Q: A tryptophan on a helix of galactoside O-acetyltransferase from Desulfovibrio sits amid leucines and arginines. How does this 84-residue minibinder meet that site?

Target: MGPLSRLRSAWEELWIACFAWIPTPLGLALRWLAWRWLFARCGSVRFGTGLGFVGCRHMRLGDAVRLGRGCIITAGDGELVLGDRVSISPYAHVAADGGRIVMGRHVAVGPGTVLRAANHCFSRHDVPILQQGHHPGEIVIGDDVWIGANCVITPDVRIGRGAVVGAGAVVTRDVPPFTIVGGVPARPIGHRGRSRCPSRP

Starting binder: GEEEREERRRRRKEVAAEIEREFDRALAKNPGKPDEVRAEFILAMLVEMVKFLEQDPSDDEMDEIFADFHRLYERLKAKYKAAQ

Predicted starting complex, target first:
């Protein structure tokens, strides 16, 4: 990150902070108006309170996107794409830094869930891990996916269209379309379209 | 219910259309002051948006409100640029 990029990031952080904690409908409207120009693309996004962003110019946000209270959403020099009608619940951490995260349409991300597109390199034994940098990764989430609360999605994971990730799951492998996974590490536990309550996965 | 939501939707679209019409008139009346006209109407839009948000809309209805005012904002922006 060059000196000019650091100055731009600092200005973005200050501008974001000015509006982040304004409560009530006034705050919602002000954040929408004040923040929309920061992003590479910004549709009709609803911005909750206490949001943190880094690297907005590398973020593309669709229409009817909802970003919940307290989320930390970072792209750095990476790339983040949120399709239309993506809803990210409070206190999620979406980190595309050093990599890429792409979500399709109608994706719901539960509260407290962490998505991270890059891992620290750790193959060397002669330097501390924090001094080895990161290798790039990618997370791709298809349309109509529901990720439950307090999940972890690791780099290089593709979650297929219509998949469901149960609360608390740690997803380290691809999830096929319309598959329900759960656990640590996540494993298939079912498929959508079987006999179950339509309003509850 | 659904009748009330449809009525609120109708009113919201009417308000947006009125703001757009008045913006056109204001730009025509004030050809040397497009920045002041823009600022006035962005504020008017914000005020109306807040009024609709204060009516305890559902999450889906909030999405509709933001979509309608996003669309209005983009239309005002285009008209402002054309007046430069």

A: All structures and binding outcomes here are a model's predictions, not measurements. The binder's second helix lays mostly nonpolar side chains against target Pro25, Leu26, Ala29, Leu33 and that tryptophan, Trp32. Its third helix also touches Trp32 and pairs acidic residues with target Arg36, Arg46 and Arg66. Each variant is made from, and compared with, the best design so far, called the reference.

Q: What does Phe66→Met do in the binder's third helix?

A: It is predicted to bind more tightly and becomes the reference. Methionine touches target Leu28, Trp32 and Arg46, as phenylalanine does, and binder Leu53 now reaches Leu28. A flexible chain may fit this space better than a rigid ring.

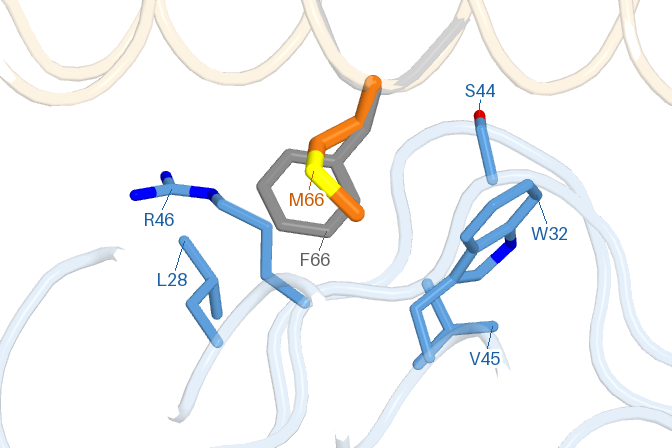
Phe66→Met, with the old side chain in gray, the new in orange, and target residues including Leu28, Trp32 and Arg46 in blue. These views use one predicted model apiece and draw its polar contacts as dashes; the text goes by what most predictions agree on, which may be fewer bonds.

Q: And Met49→Leu, in the second helix?

A: Predicted affinity is about the same, so the reference stays. Either side chain covers target Ala29 and Trp32. Binder Met66 loses target Leu28 and binder His70 loses Trp32, at no evident cost.

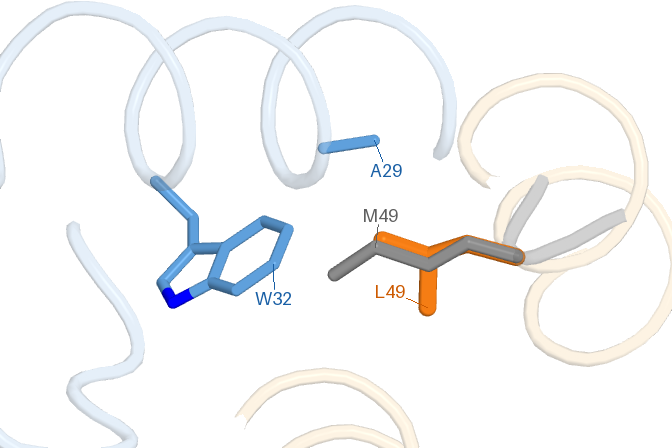
Met49→Leu beside target Ala29 and Trp32.

Q: What about its neighbor, Val50→Thr?

A: This variant comes out ahead in the prediction and is carried forward. In the reference, valine touches only target Leu26, while the similarly sized but more polar threonine also meets Pro25. Binder Leu46 gains target Leu26 and binder Met49 gains Leu33, though binder Met45 and Met66 lose Trp32 and Leu28, respectively. The helix may be settling into a better fit.

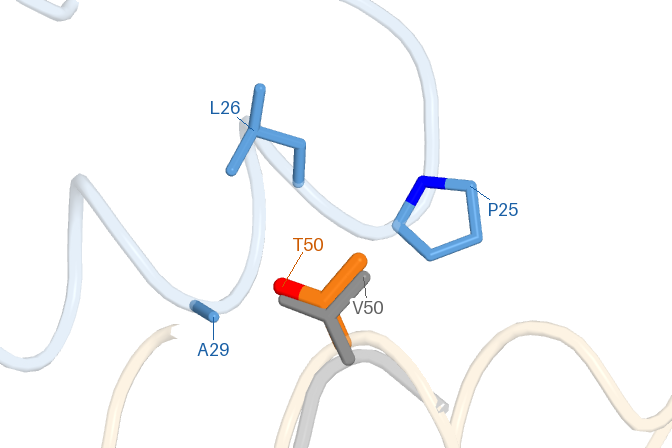
Val50→Thr with target Pro25, Leu26 and Ala29.

Q: How does Asp63→Leu fare in the binder's third helix?

A: It is far less likely to bind, by the model, and is dropped. The aspartate forms salt bridges with target Arg46 and Arg66 and touches Ala64. The variant cannot be placed reliably, so its contacts are unknown, but removing a negative charge beside two arginines is a plausible cause.

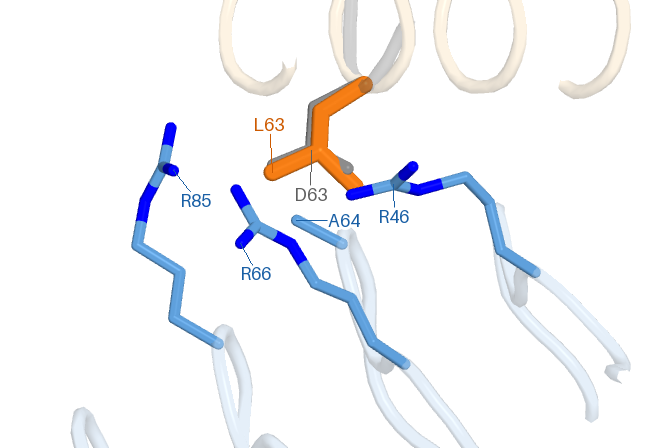
Asp63→Leu, overlaid on the reference's pose, near target Arg46, Ala64, Arg66 and Arg85.

Q: What happens with Met45→Val in the second helix?

A: It underperforms in silico, so methionine stays. Neither residue holds a steady contact with the target, and the contacts explain little. Binder Met49 does lose target Leu33, and valine's branching near the backbone suits helices poorly, so the effect may be indirect.

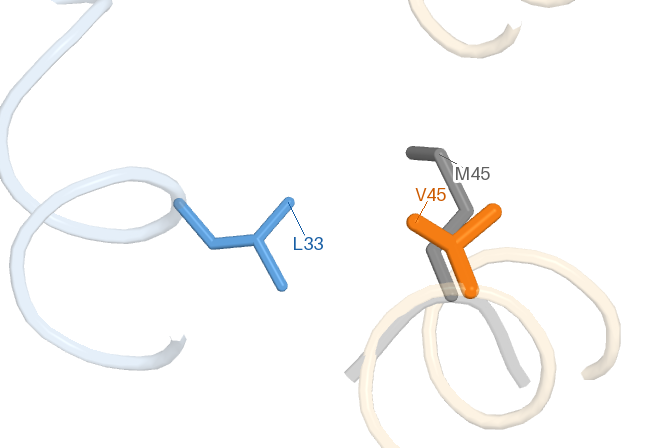
Met45→Val near target Leu33.

Q: Back at binder position 66, what does Met66→Tyr give?

A: Predicted affinity is far lower, and the mutation is not kept. Methionine lies against target Trp32, Ser44 and Arg46. Tyrosine trades Ser44 for Val45 and hydrogen bonds to the backbone of target Leu28. However, binder Leu46, Met49 and Leu53 lose target Leu26, Leu33 and Leu28, respectively. The bulky ring may lever the second helix away, costing more than the hydrogen bond repays.

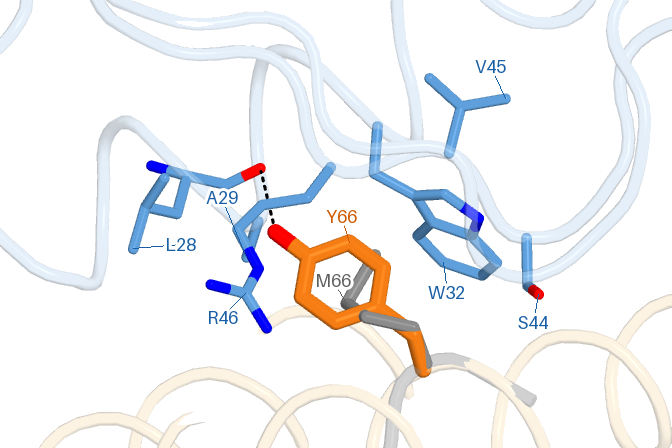
Met66→Tyr among target Leu28, Trp32, Val45 and Arg46.

Q: And Asp59→Glu, early in the third helix?

A: The prediction is essentially level, and aspartate remains. Both acids pair with target Arg46 and Arg66. The variant adds a backbone hydrogen bond with Arg46, while binder Asp63 loses target Ala64. Charge seems to matter more than length here.

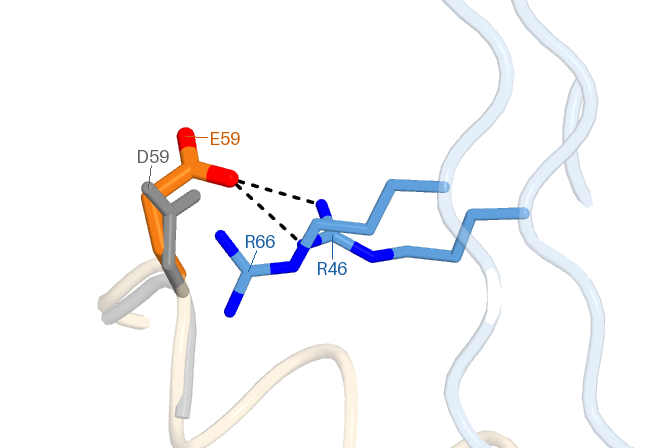
Asp59→Glu with target Arg46 and Arg66.

Q: What if Thr50→Ser and His70→Arg come together?

A: The model rates the pair much less likely to bind, and neither is kept. In the reference, Thr50 touches target Pro25 and Leu26, while His70, on the third helix, meets target Trp32, Gly43 and Ser44 and hydrogen bonds to Arg36. No dependable arrangement emerges for the variant. Arginine might repel Arg36, and serine gives up a methyl group, but the effects cannot be separated.

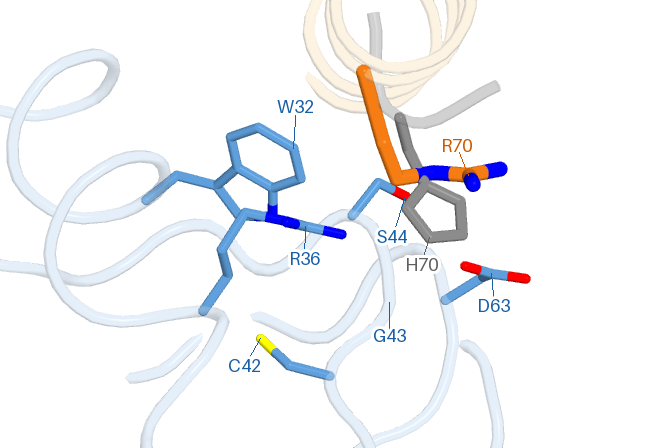
His70→Arg near target Trp32, Arg36, Gly43 and Ser44.

Q: How about Met66→Gln?

A: It falls far behind in the prediction, so methionine stays again. Its position on the target is too uncertain to read contacts from. Glutamine is about methionine's size, which suggests that the space by target Trp32 and the stem of Arg46 needs nonpolar character as well as fit.

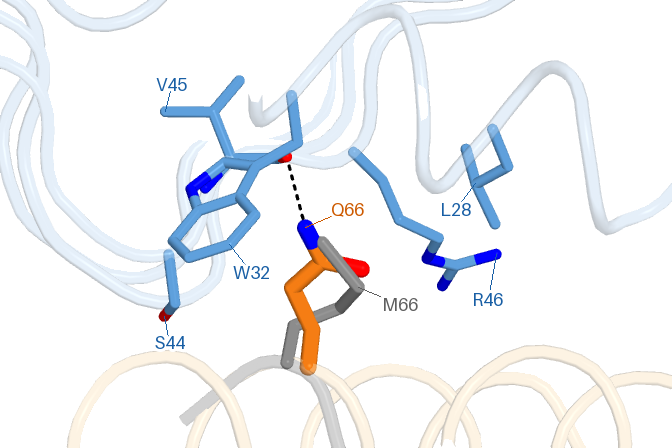
Met66→Gln with target Leu28, Trp32, Ser44 and Arg46.

Q: What comes of Met49→Leu with Glu54→Leu, both in the second helix?

A: They perform about like the reference in silico and are not adopted. Leu49 keeps target Ala29 and Trp32 but loses Leu33, and Leu54 touches target Pro25 just as glutamate does. Binder Phe69 gains Trp32, while binder Thr50, Asp63 and Tyr73 lose Pro25, Ala64 and Trp32, respectively. The charge at position 54 appears dispensable.

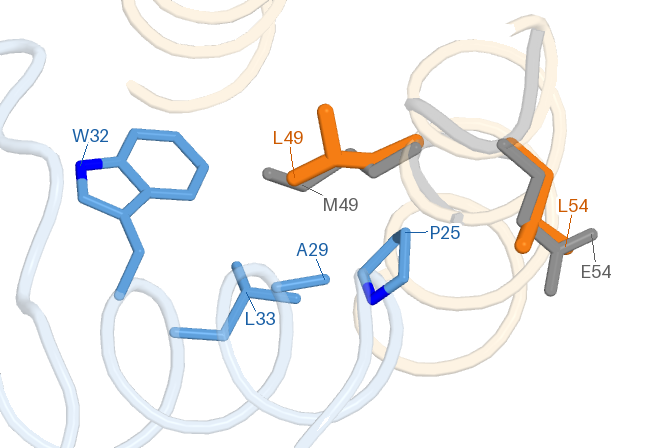
Met49→Leu and Glu54→Leu along target Pro25, Ala29, Trp32 and Leu33.

Q: And Leu53→Ser with Asp59→Pro?

A: Binding is far less likely, by the model, and both are discarded. Leu53 rests against target Pro25 and Leu28, and Asp59 pairs with target Arg46 and Arg66. The variant has no trustworthy placement. Serine removes nonpolar bulk, while proline removes a charge and constrains the backbone, so either or both could be responsible.

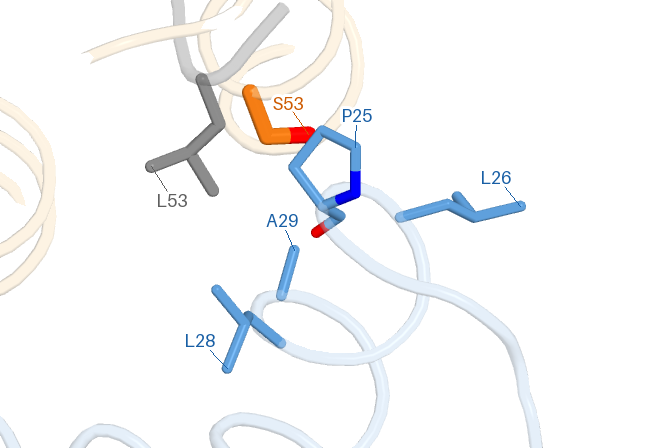
Leu53→Ser near target Pro25, Leu26, Leu28 and Ala29.

Q: What does Met49→Leu do alongside His70→Asn?

A: Predicted affinity is higher, and both mutations enter the reference. Asparagine, smaller and still polar, preserves histidine's contacts with target Trp32, Gly43 and Ser44 and the hydrogen bond to Arg36. Leu49 again holds target Ala29 and Trp32 without Leu33, and binder Phe69 gains Trp32. Binder Thr50 loses Pro25, binder Asp63 loses Ala64, and binder Asp60 loses its salt bridge to target Arg66. The earlier neutral results with Leu49 point toward asparagine, but it is not tested alone, and the contacts do not clearly explain the gain.

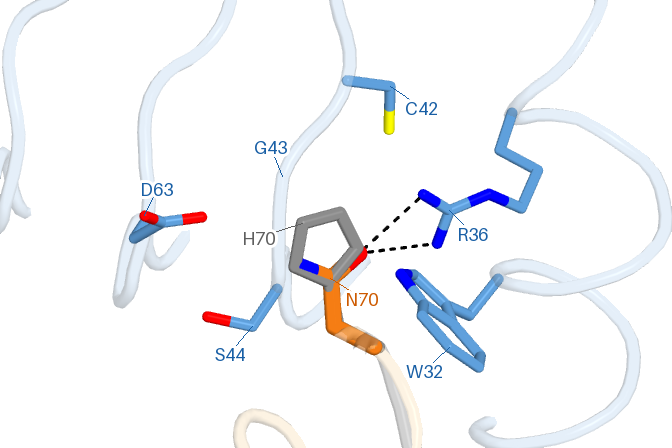
His70→Asn beside target Trp32, Arg36, Gly43 and Ser44.

Q: How do Met45→Ile and Ala67→Ile fare, one on each contacting helix?

A: They come out even in the prediction, leaving the reference unchanged. Ile45 settles against target Leu33, which methionine only grazes. Ala67 brushes target Ser44, and Ile67 adds only faint contact with Ala64 and Arg85. Binder Asp60, Asp63 and Met66 regain target Arg66, Ala64 and Leu28, respectively, so added contacts need not raise predicted affinity.

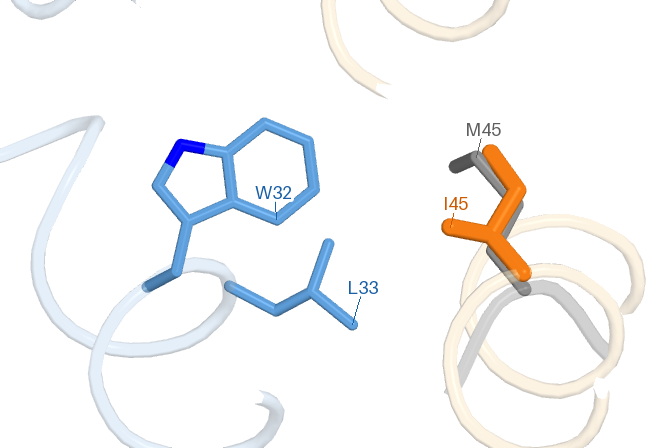
Met45→Ile with target Trp32 and Leu33.

Q: What about Ile42→Leu in the second helix?

A: Predicted binding hardly changes, and isoleucine stays. Both isomers merely skim target Leu33, which suggests a peripheral position. Binder Asp63 gains a salt bridge with target Arg85, without apparent benefit.

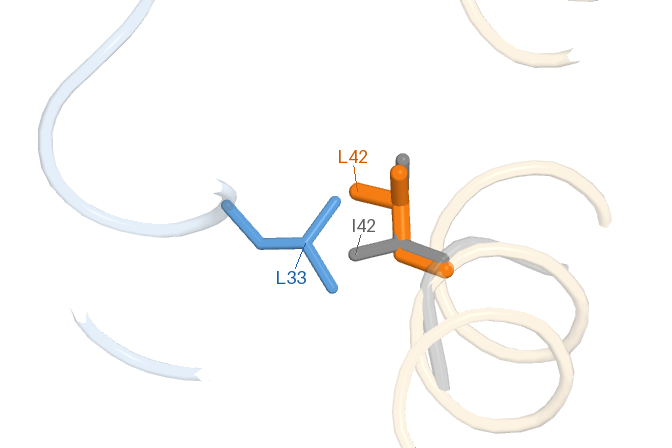
Ile42→Leu near target Leu33.

Q: And Phe69→Val in the third helix?

A: It is predicted to bind far more weakly and is set aside. Valine still touches target Trp32, and binder Tyr73 gains that contact, but binder Leu49 loses it. The large ring may organize the packing around the tryptophan in a way that small, branched valine cannot.

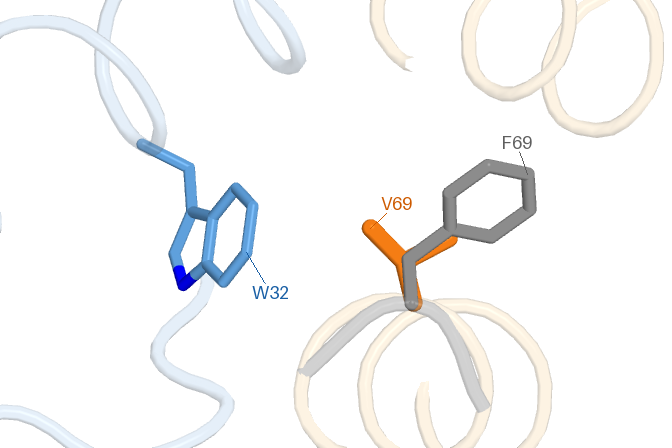
Phe69→Val beside target Trp32.

Q: What does Leu46→Glu do in the binder's second helix?

A: It underperforms by a wide margin in silico, so leucine stays. Leucine spans target Leu26, Ala29, Leu30 and Leu33, whereas glutamate retains only Leu30 and Leu33. Placing a carboxylate on this oily patch, with no positive partner, is probably costly.

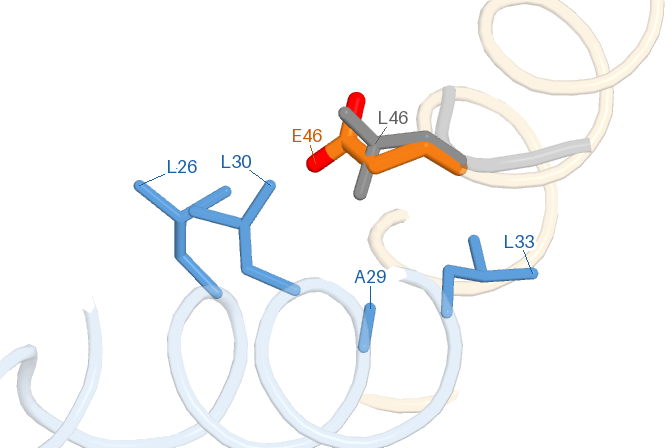
Leu46→Glu against target Leu26, Ala29, Leu30 and Leu33.

Q: Which design is best overall?

A: The one carrying Met49→Leu, Val50→Thr, Phe66→Met and His70→Asn. It comes out far ahead of the start in the prediction, and its interface is modelled with confidence.

Final binder: GEEEREERRRRRKEVAAEIEREFDRALAKNPGKPDEVRAEFILAMLVELTKFLEQDPSDDEMDEIMADFNRLYERLKAKYKAAQ

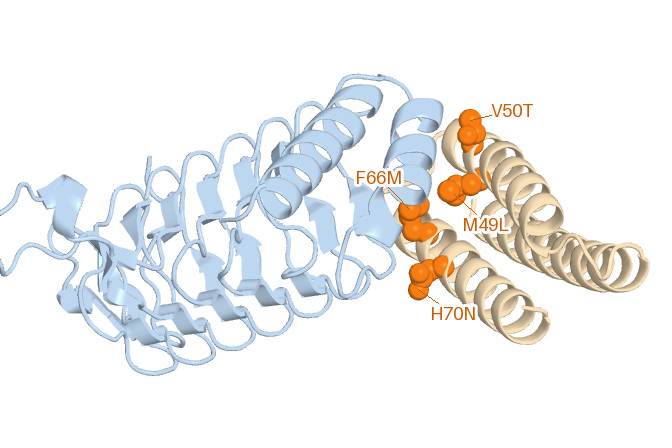
The whole final complex, with the target in pale blue, the binder in pale orange and the side chains that differ from the start as orange spheres.

Q: So what does this target want from a binder?

A: The predictions favor a nonpolar core with acids at its edges. Binder Leu46, Leu49 and Leu53 cover the target helix from Pro25 to Leu33, with methionine also acceptable at 49 and threonine preferred to valine at 50. Around target Trp32, they favor flexible, nonpolar Met66, bulky Phe69 and, at least alongside Leu49, a compact hydrogen bonding Asn70. Binder Asp59 and Asp63 supply negative charge near target Arg46 and Arg66, and glutamate serves equally at 59. Binder Met62 meets target Arg46, and binder Tyr73 and Glu74 meet Arg36, though no variant tests them.

The predictions disfavor an acid at binder position 46, an aromatic ring or an amide at 66, valine at 45 or 69, and leucine in place of the acid at 63. Ser50 with Arg70, and Ser53 with Pro59, are disfavored as pairs. Leucine at 42 or 54 and isoleucine at 45 and 67 are tolerated but bring no predicted gain.